The target is a transcription regulator PadR N-terminal domain-containing protein.

Target sequence: MTLNRKFFLGFIRIHILHKASQGEIYGVQMIKELENHGYEVSPGTMYPILHALEREGFLKSRKENVQGKIRKYYRITGKGQKILTESRKKVSELTREIMV

Starting nanobody, numbered sequentially along the chain: QVQLVESGGGSVQAGGSLRLSCAASGSISRFFAVGWFRQAPGKEREGVAALIIGIDLTYYANSVKGRFTVSLDNAKNTVYLQMNSLKPEDTALYYCAALDARGGTSSDGPLQIYWGQGTQVTVSA

Backbone model:
């Protein structure tokens, strides 16, 4: 995995947490959201990331029957909000060092 | 292929304000980051301000913090730099730059940076 790929995978996680801090999210929604920002993320990539974020305690899911299909909704946890805040601080510090 | 065109430069007296615009030929929301750089004659180019798109995170150089504001208007496909309380040392050629996030999680594509041609800002004492 190249440095660029590792960087973008980390940034995708921050994007997901950011959107989850604004309200519940689900996989198809996040794929579309990221595509609008130029990130082509397949379902085969998105769902493992969501699963990992939940396993790490940053997201919590619930299931809902939507027109006969089960949809998994994610919301940010207190632990998730804490890591998002810390991650935003680190991105700001890194950006300052790169820009100077 | 993306083109960036800066506008809004000019001459002002110290203490004045200017707003620079950077219009993109493609969708600007697809970039990882967009930023402003400046270069005065005989000096190195320096970063001024940047916006990390998608997570609403901004960066400012210490020399402009509190005086300059970067913002994005997605509908107009334009990034702005509002420059207030201008000083003679802000005199420089100002460039818009965009860092392309294309390459994603499924490829090894290189990071690409696109530059505009610049707009001159001159601040007289």
């Amino acid at each position: 995995m190249t440095l660029n790929r590792k960087f973008f995978l980390g940034f995708i996680r921050i994007h997901i947490l950011h959107k989850a801090s604004q309200g519940e999210i689900y996989g198809v929604q996040m794929i579309k959201e990221l595509e609008n920002h130029g990130y082509e993320v397949s379902p085969g990539t998105m769902y493992p990331i969501l699963h990992a974020l939940e396993r790490e305690g940053f997201l919590k899911s619930r299931k809902e029957n939507v027109q006969g299909k089960i949809r998994k909704y994610y919301r940010i946890t207190g632990k998730g909000q804490k890591i998002l805040t810390e991650s935003r601080k680190k991105v700001s510090e890194l950006t300052r060092e790169i820009m100077v | 292929q993306v083109q960036l065109v800066e506008s809004g430069g000019g001459s002002v007296q110290a203490g004045g304000s200017l707003r620079l615009s950077c219009a993109a030929s493609g969708s600007i929301s697809r970039f990882f980051a967009v930023g402003w750089f400046r270069q005065a004659p005989g000096k190195e180019r320096e970063g001024v301000a940047a916006l990390i798109i998608g997570i609403d995170l901004t960066y400012y150089a210490n020399s402009v913090k509190g005086r300059f504001t970067v913002s994005l208007d997605n509908a107009k496909n334009t990034v702005y730099l509002q420059m207030n309380s201008l000083k003679p040392e802000d005199t420089a050629l100002y460039y818009c730059a965009a860092l392309d996030a294309r390459g994603g999680t499924s490829s090894d594509g290189p990071l690409q940076i696109y530059w505009g041609q610049g707009t001159q800002v001159t601040v007289s004492a």

All structures and effects described here come from predictions, not measurements, and may not reflect real binding.

Would you expect Ala33Leu to destabilise the binder–target complex? No, the complex is likely stabilised. The starting nanobody has no reliable placement on the target, but with leucine at this CDR1 position it settles into one, with Leu33 just grazing the target's Thr95 and Met99. A longer nonpolar side chain may suit that helical surface, though such light contact hardly explains the change. This variant becomes the current lead.

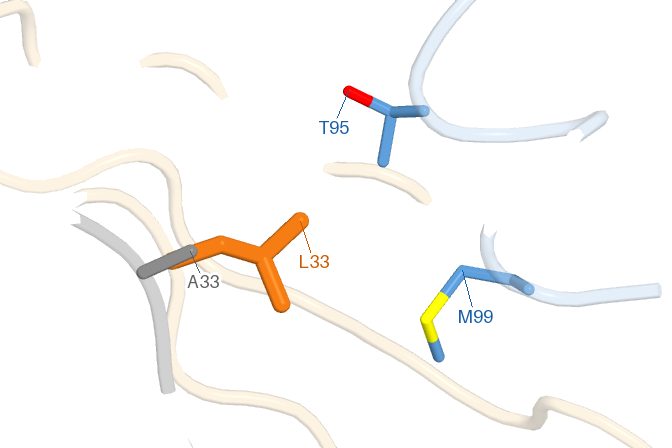
Ala33Leu beside target Thr95 and Met99, with the old side chain gray, the new one orange and target residues blue. These views use one predicted model apiece and draw its polar contacts as dashes; the discussion ignores those that don't recur across predictions.

Is there any binding penalty from Arg30Gln + Ile53Tyr? Yes, a penalty is predicted. In the current lead, CDR1's Arg30 rests against the target's His37 and Gly38, while CDR2's Ile53 only brushes Phe11 and His37. The variant has no dependable pose. Losing arginine's reach or fitting in a bulky ring could each be responsible.

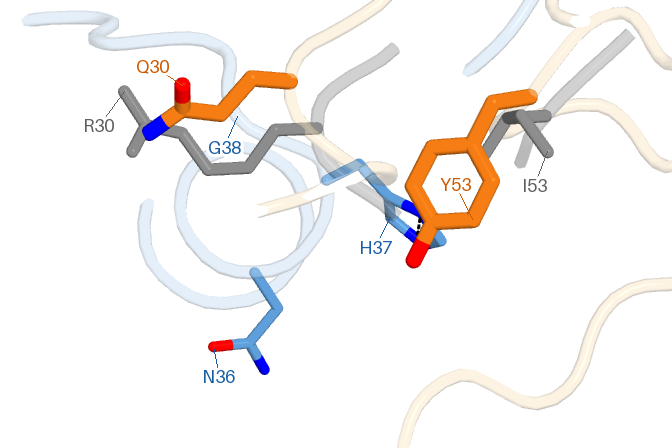
Arg30Gln + Ile53Tyr with target Asn36, His37 and Gly38.

Is binding enhanced by Gly54Ile + Ile55Val + Asp56Leu? No, predicted binding is greatly diminished. In this stretch of CDR2, Gly54's backbone hydrogen-bonds to the target's His15, and Asp56 leans on His18. Ile55 packs against target Phe11, His15 and His18, with a backbone hydrogen bond to Arg88. Reshaping the whole stretch probably spoils a close fit, and the nanobody can no longer be placed with confidence.

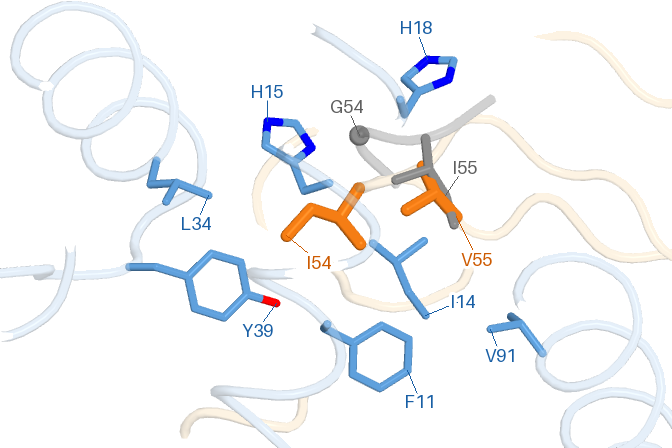
Gly54Ile and Ile55Val with target Phe11, Ile14, His15 and His18.

Should we expect Ile52Gln + Gly109Tyr to destabilise the complex? Yes, it is likely destabilised severely. CDR2's Ile52 sits against the target's Phe11, Val91 and Thr95, a largely nonpolar patch that would offer a glutamine amide little. CDR3's Gly109 only skims target Asn4, but tyrosine there could restrict the loop. No convincing pose remains.

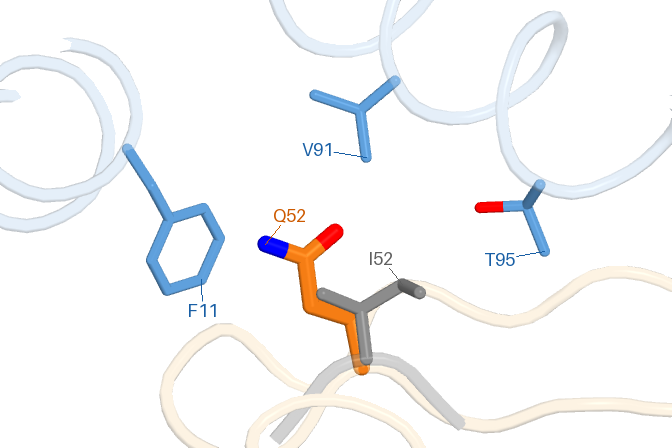
Ile52Gln, laid onto the earlier design's pose, with target Phe11, Val91 and Thr95.

Does Ser29Arg + Leu57Arg + Gly109Asn carry a binding penalty? Yes, a heavy one is predicted. CDR1's Ser29 hydrogen-bonds to the backbone of the target's Asn36, and its own backbone bonds to His37. CDR2's Leu57 lies against target Arg88 and Val91, so arginine there might bring like charges together. With Gly109 also replaced, the cause is unclear, and the variant's placement is uncertain.

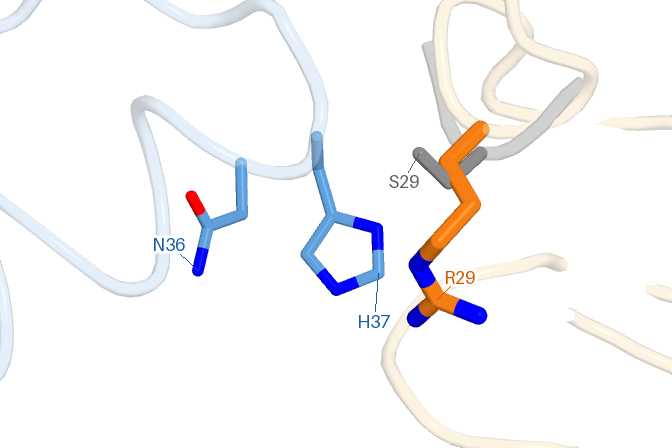
Ser29Arg, laid onto the earlier design's pose, with target Asn36 and His37.

Does Arg30Ile + Tyr59Gly + Gly109Thr improve binding? No, it is expected to be much weaker. CDR2's Tyr59 spreads across the target's Thr95, Arg96 and Met99, and glycine has no side chain to cover that surface. Arg30's packing and Gly109's flexibility may be missed too. The variant finds no reliable position.

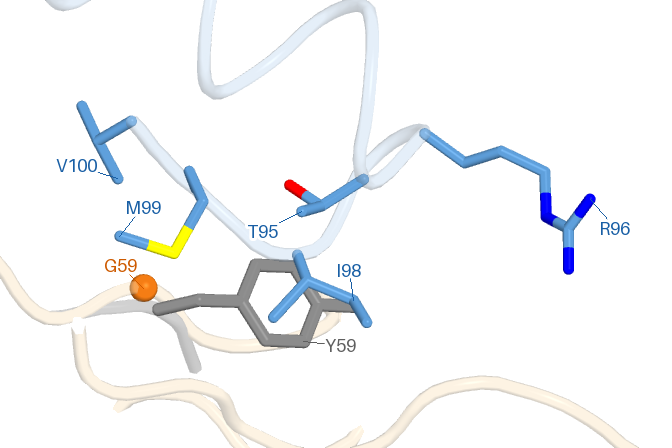
Tyr59Gly with target Thr95, Arg96 and Met99.

Would you expect Ala101Gln to destabilise the complex? No, stability likely stays about the same. Ala101, in CDR3, lightly touches the target's Phe8, whereas glutamine reaches target Tyr39, packing against it and forming a hydrogen bond. That bond may only repay the cost of taking the amide out of water. The current lead keeps its alanine.

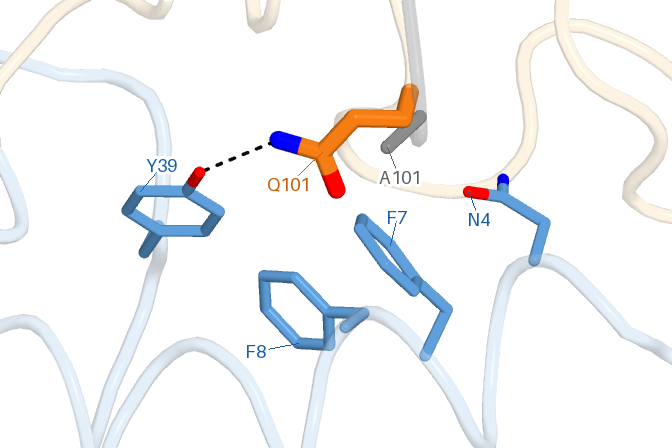
Ala101Gln with target Phe8 and Tyr39.

Any binding penalty from Arg30Glu + Ala50Gly? Yes, a large one is predicted. Glutamate reverses the charge of the side chain lying along the target's His37 and Gly38, close to acidic Glu35. Glycine removes the methyl group that CDR2's Ala50 sets against target Met99. Either could explain why no trustworthy pose emerges.

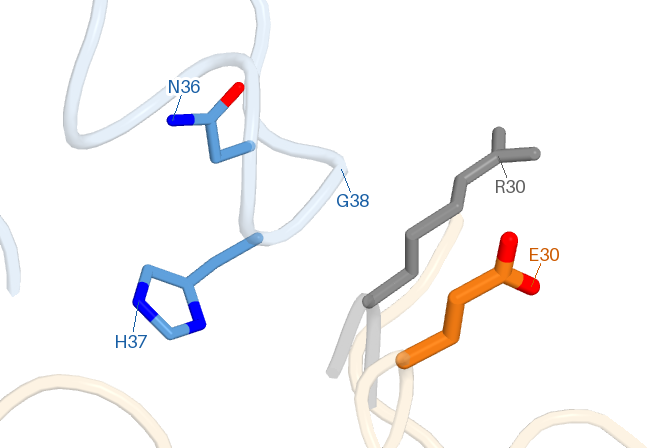
Arg30Glu with target Asn36, His37 and Gly38.

Is binding enhanced in the Phe32Leu + Ile55Thr variant? No, modelled binding falls sharply. CDR1's Phe32 nestles against the target's Phe7 and Phe11, and Ile55 meets Phe11 too. Trading away an aromatic ring while making position 55 smaller and more polar plausibly undermines this hydrophobic cluster, and the pose becomes unreliable.

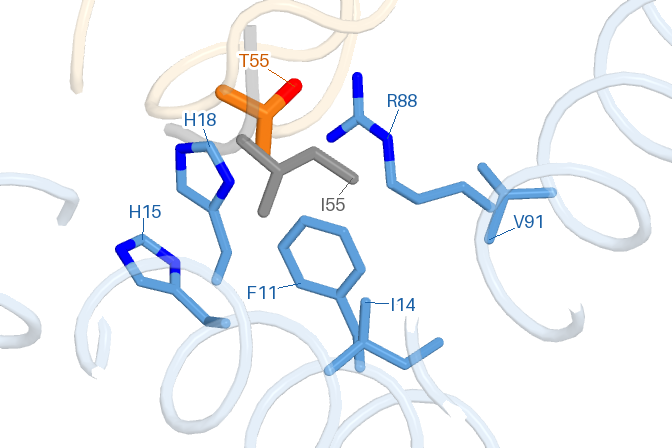
Ile55Thr, laid onto the earlier design's pose, with target Phe11, His15 and His18.

Is Ala50Tyr + Ile55Gln + Ser107Tyr likely to destabilise the complex? Yes, and by a lot. Tyrosine may be too large where Ala50 meets the target's Met99, and glutamine puts a polar group beside target Phe11. CDR3's Ser107, whose backbone bonds to target Thr2, also gains considerable bulk. With no credible pose, these effects cannot be separated.

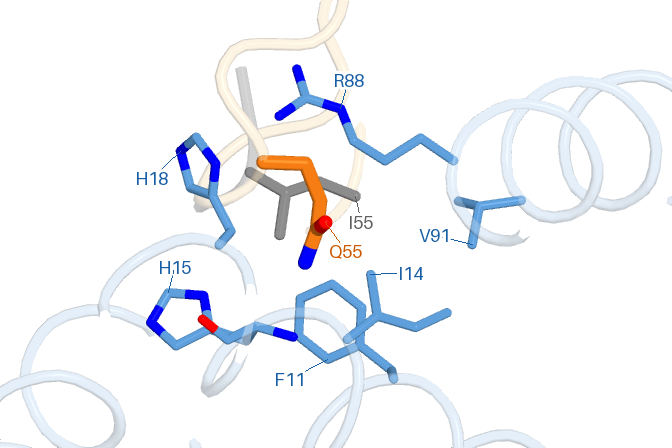
Ile55Gln with target Phe11, His15, His18 and Arg88.

Is there a binding cost to Arg30Val + Ile55Val? Yes, a cost is predicted. Valine has far less reach than Arg30 toward the target's His37 and Gly38, and is a carbon short of Ile55 against target Phe11, His15 and His18. The placement again becomes uncertain, suggesting that nonpolar character alone is not enough for this pair. The Ala33Leu design remains the current lead.

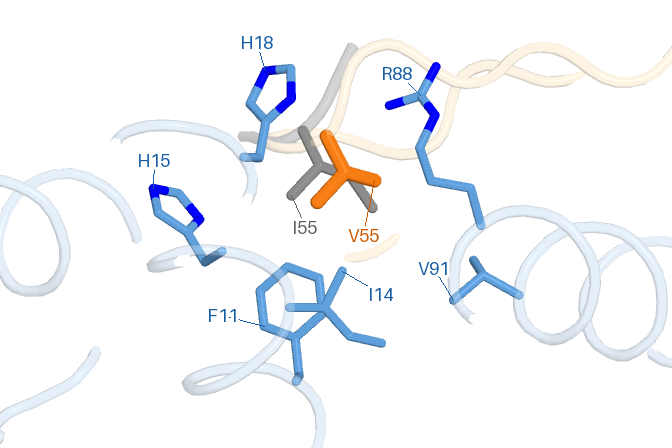
Ile55Val with target Phe11, His15 and His18.

Does Gly54Ser + Leu57Val + Asp108Ser enhance binding? No, predicted binding is essentially unaltered. Ser54 keeps the backbone bond to the target's His15 and adds packing on His37. Val57 stays on target Arg88 but swaps Val91 for Ser92, while CDR3's position 108 gives up a faint touch on Thr2. Elsewhere, the nanobody's Arg30 gains a bond to the backbone of target Glu35, and Ile52 slips off Val91. Gains and losses seem to cancel, and the mutations are not kept.

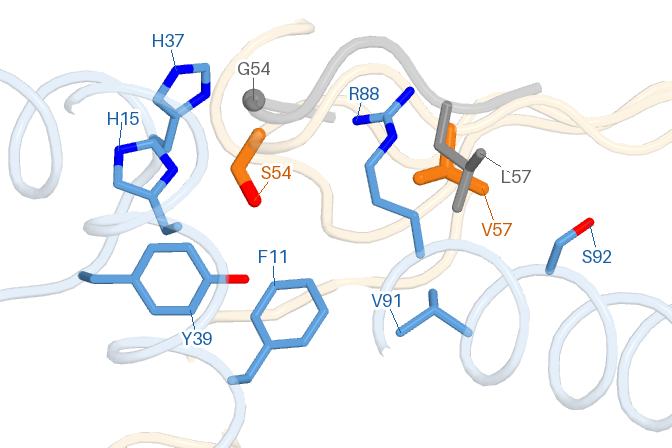
Gly54Ser and Leu57Val with target His15, His37, Arg88, Val91 and Ser92.

Would you expect Gly104Val + Pro110Leu + Gln112Phe to destabilise the complex? No, it is likely stabilised. Of these CDR3 residues, only Gly104 reached the target, and just barely, at Asn4. Now Val104 packs against target Phe7, Leu110 against Leu94 and Ile98, and Phe112 against Ile98 and Met99. The nanobody's Leu33 also settles onto Thr95, and Asp56 hydrogen-bonds to His18. Covering nonpolar helix surface is the probable benefit, and all three mutations join the current lead.

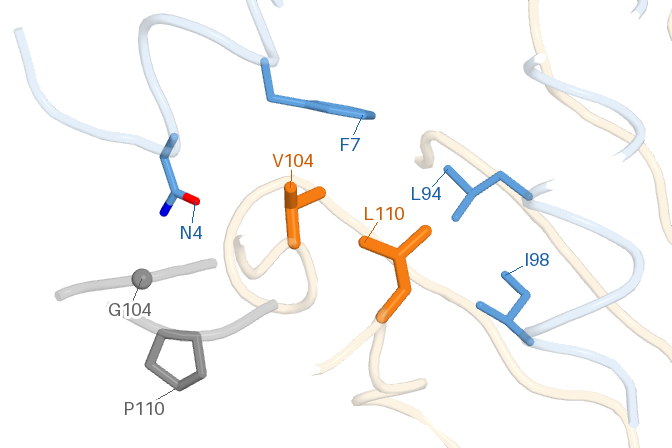
Gly104Val and Pro110Leu with target Asn4, Phe7, Leu94 and Ile98, the old binder laid onto the new pose.

Any binding penalty from Thr105Gln + Ile113Gln? None; the prediction is a bonus. In CDR3, Thr105 only grazed the target's Leu3, but the longer Gln105 packs against Phe8 and Glu40 and hydrogen-bonds to the Glu40 backbone. Position 113 makes no lasting contact either way. The nanobody's Arg30 gains a bond to the target's Glu35 backbone, and Ala101 moves from Phe8 to Gly38 and Tyr39, while the new Leu33 and Asp56 interactions fade. An amide seems well suited to this target loop, and both mutations are carried forward.

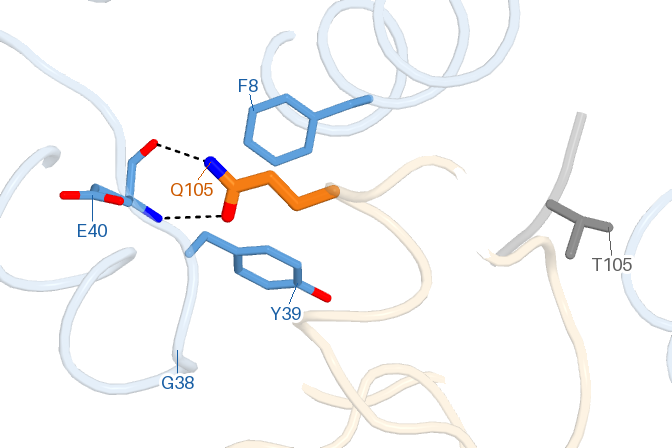
Thr105Gln with target Phe8 and Glu40, the old binder laid onto the new pose.

Is binding enhanced by Ile52Val + Leu57Val + Leu111Pro? No, it is predicted to diminish. Both valines actually broaden their contacts, Val52 adding the target's Val91 and Thr95, and Val57 adding Ser92. CDR3's position 111 stays off the target, but proline may bend the loop. The nanobody's Ala101 loses target Gly38, Gln105 loses Phe8, and Arg30 loses its bond to Glu35, which may outweigh extra packing by Leu33 and Ile55. The current lead stands.

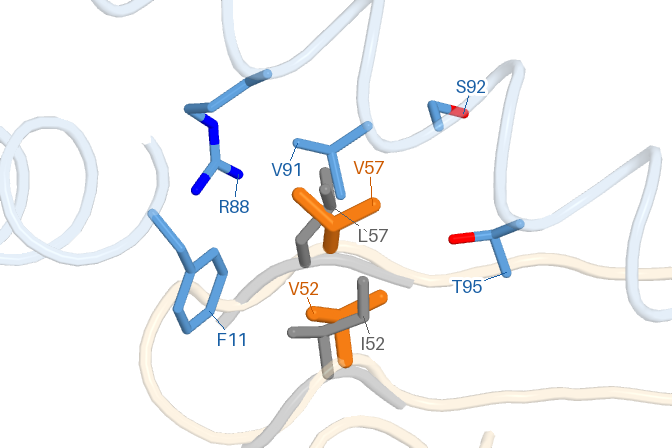
Ile52Val and Leu57Val with target Phe11, Arg88, Val91, Ser92 and Thr95.

Should Ser106Gln + Ser107Gly be expected to destabilise the complex? No, it likely becomes more stable. Both CDR3 serines only brushed the target's Asn4. Gln106 makes no persistent contact, but Gly107's backbone hydrogen-bonds to Asn4, and the nanobody's Arg102 forms a salt bridge with target Glu40, although Ala101 leaves Gly38. Glycine's flexibility may let the loop line up these polar partners. Both mutations enter the current lead.

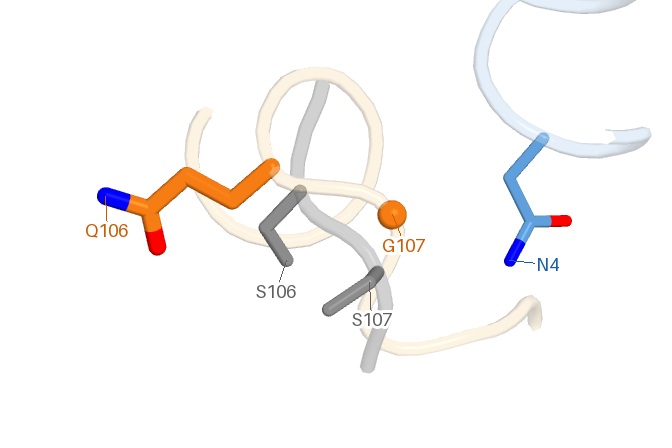
Ser106Gln + Ser107Gly with target Asn4.

Does Arg30Gln + Phe32Met + Gly54Leu bring a binding penalty? Yes, one is predicted. Gln30 holds on to the target's His37 but loses Gly38 and the bond to Glu35, while Met32 keeps the contacts with Phe7 and Phe11. Leu54 reaches much further than glycine, touching target Phe11, His15, Leu34, His37 and Tyr39. Yet the nanobody's Ser29 loses its bond to Asn36 and Arg102 its salt bridge. The added packing apparently cannot replace those polar links, so the variant is set aside.

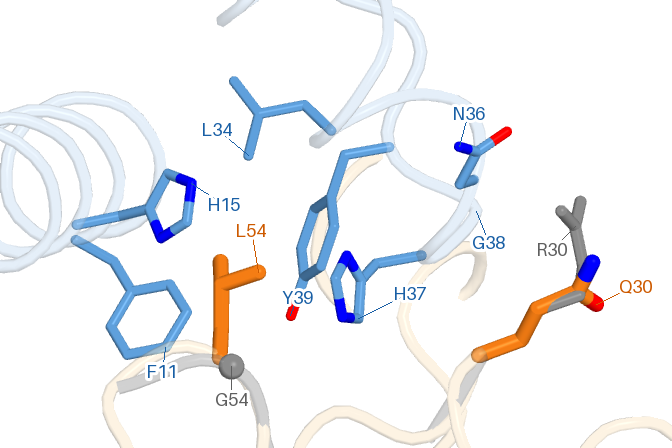
Arg30Gln and Gly54Leu with target Phe11, His15, Leu34, His37, Gly38 and Tyr39.

Does Ile52Ala + Ile55Leu + Phe112Tyr strengthen binding? No, it is expected to be far weaker. Ala52 is too short to keep Ile52's contact with the target's Phe11, and Arg30 loses its bond to target Glu35. Leu55 retains most of isoleucine's partners, and Tyr112 still lies on target Ile98 and Met99. A gap beside Phe11 is a plausible cause, though the contacts only partly explain so large a drop.

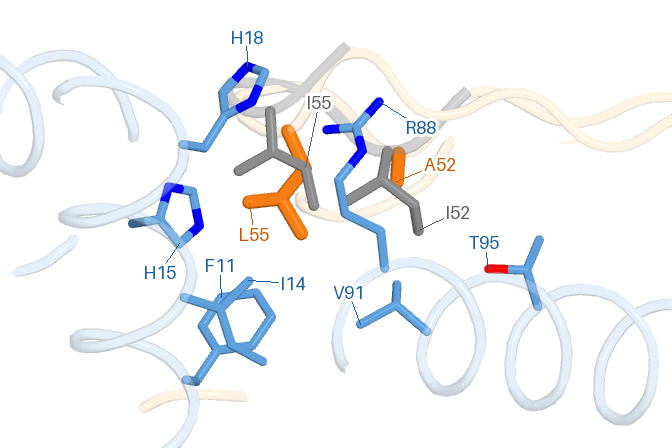
Ile52Ala and Ile55Leu with target Phe11, Ile14, His15, His18 and Arg88.

Would you expect Ile52Val + Gly54Ala + Leu99Ile to destabilise the complex? No, it is likely stabilised. Val52 stays on the target's Phe11, and Ala54 turns glycine's glancing contacts into packing against Phe11, His15 and His37. CDR3's Ile99, like the leucine before it, only brushes target Ile98. The nanobody's Leu33, Ile55 and Leu57 pick up Thr95, Val91 and Ser92 respectively, while Asp56 comes off His18. Alanine may fill a small space without disturbing its neighbours, though none of these mutations is tested alone. All three are kept.

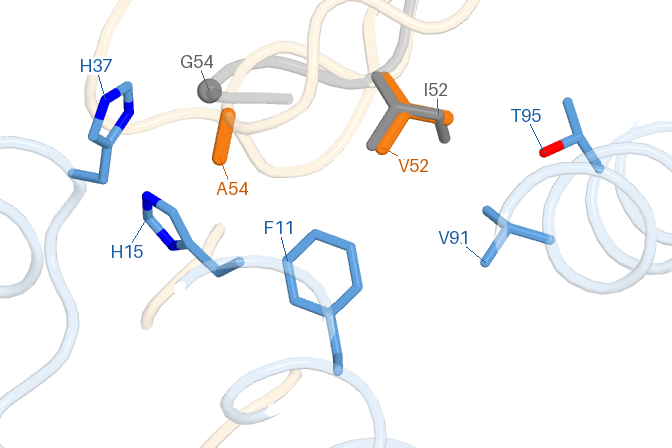
Ile52Val and Gly54Ala with target Phe11, His15, His37, Val91 and Thr95.

That variant is the best design overall, with a confidently modelled interface and far better predicted binding than the start: QVQLVESGGGSVQAGGSLRLSCAASGSISRFFLVGWFRQAPGKEREGVAALVIAIDLTYYANSVKGRFTVSLDNAKNTVYLQMNSLKPEDTALYYCAAIDARGVQQGDGLLFQYWGQGTQVTVSA

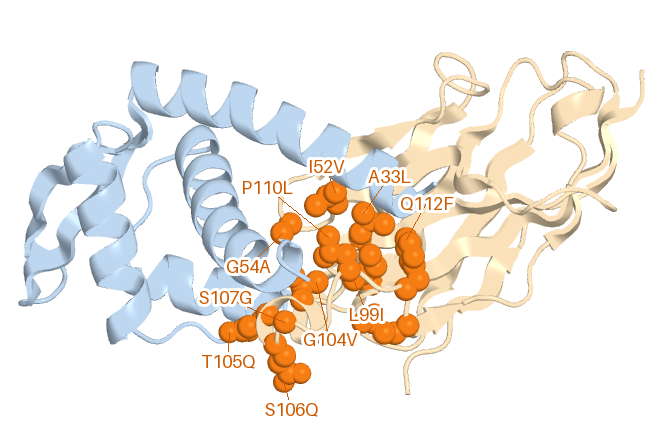
The whole final complex, with the target pale blue, the binder pale orange and side chains that differ from the start as orange spheres.

So what does this target want? The predictions favor nonpolar cover for its helices. Around target Phe7, Phe11 and His15, that means Phe32, valine or isoleucine at 52, a small residue such as Ala54, Ile55 and Val104. Along the helix from target Arg88 to Met99, it means Leu33, Ala50, Leu57, Tyr59, Leu110 and Phe112, with the nanobody's framework Phe37 and Gly47 also meeting Met99.

At the edges, the predictions favor well-placed polar groups. The nanobody's Ser29 and Arg30 bond to the target backbone at Asn36 and Glu35, Arg102 and Gln105 engage Glu40, and the backbone of Gly107 reaches Asn4.

They argue against polar side chains at 52 and 55, alanine at 52, and bulk at 54. Every variant that replaces Arg30, Ala50, Ile55 or Gly109 also fares worse, though always alongside other mutations. Above all, the predictions favor added packing that leaves the surrounding hydrogen bonds and salt bridge intact.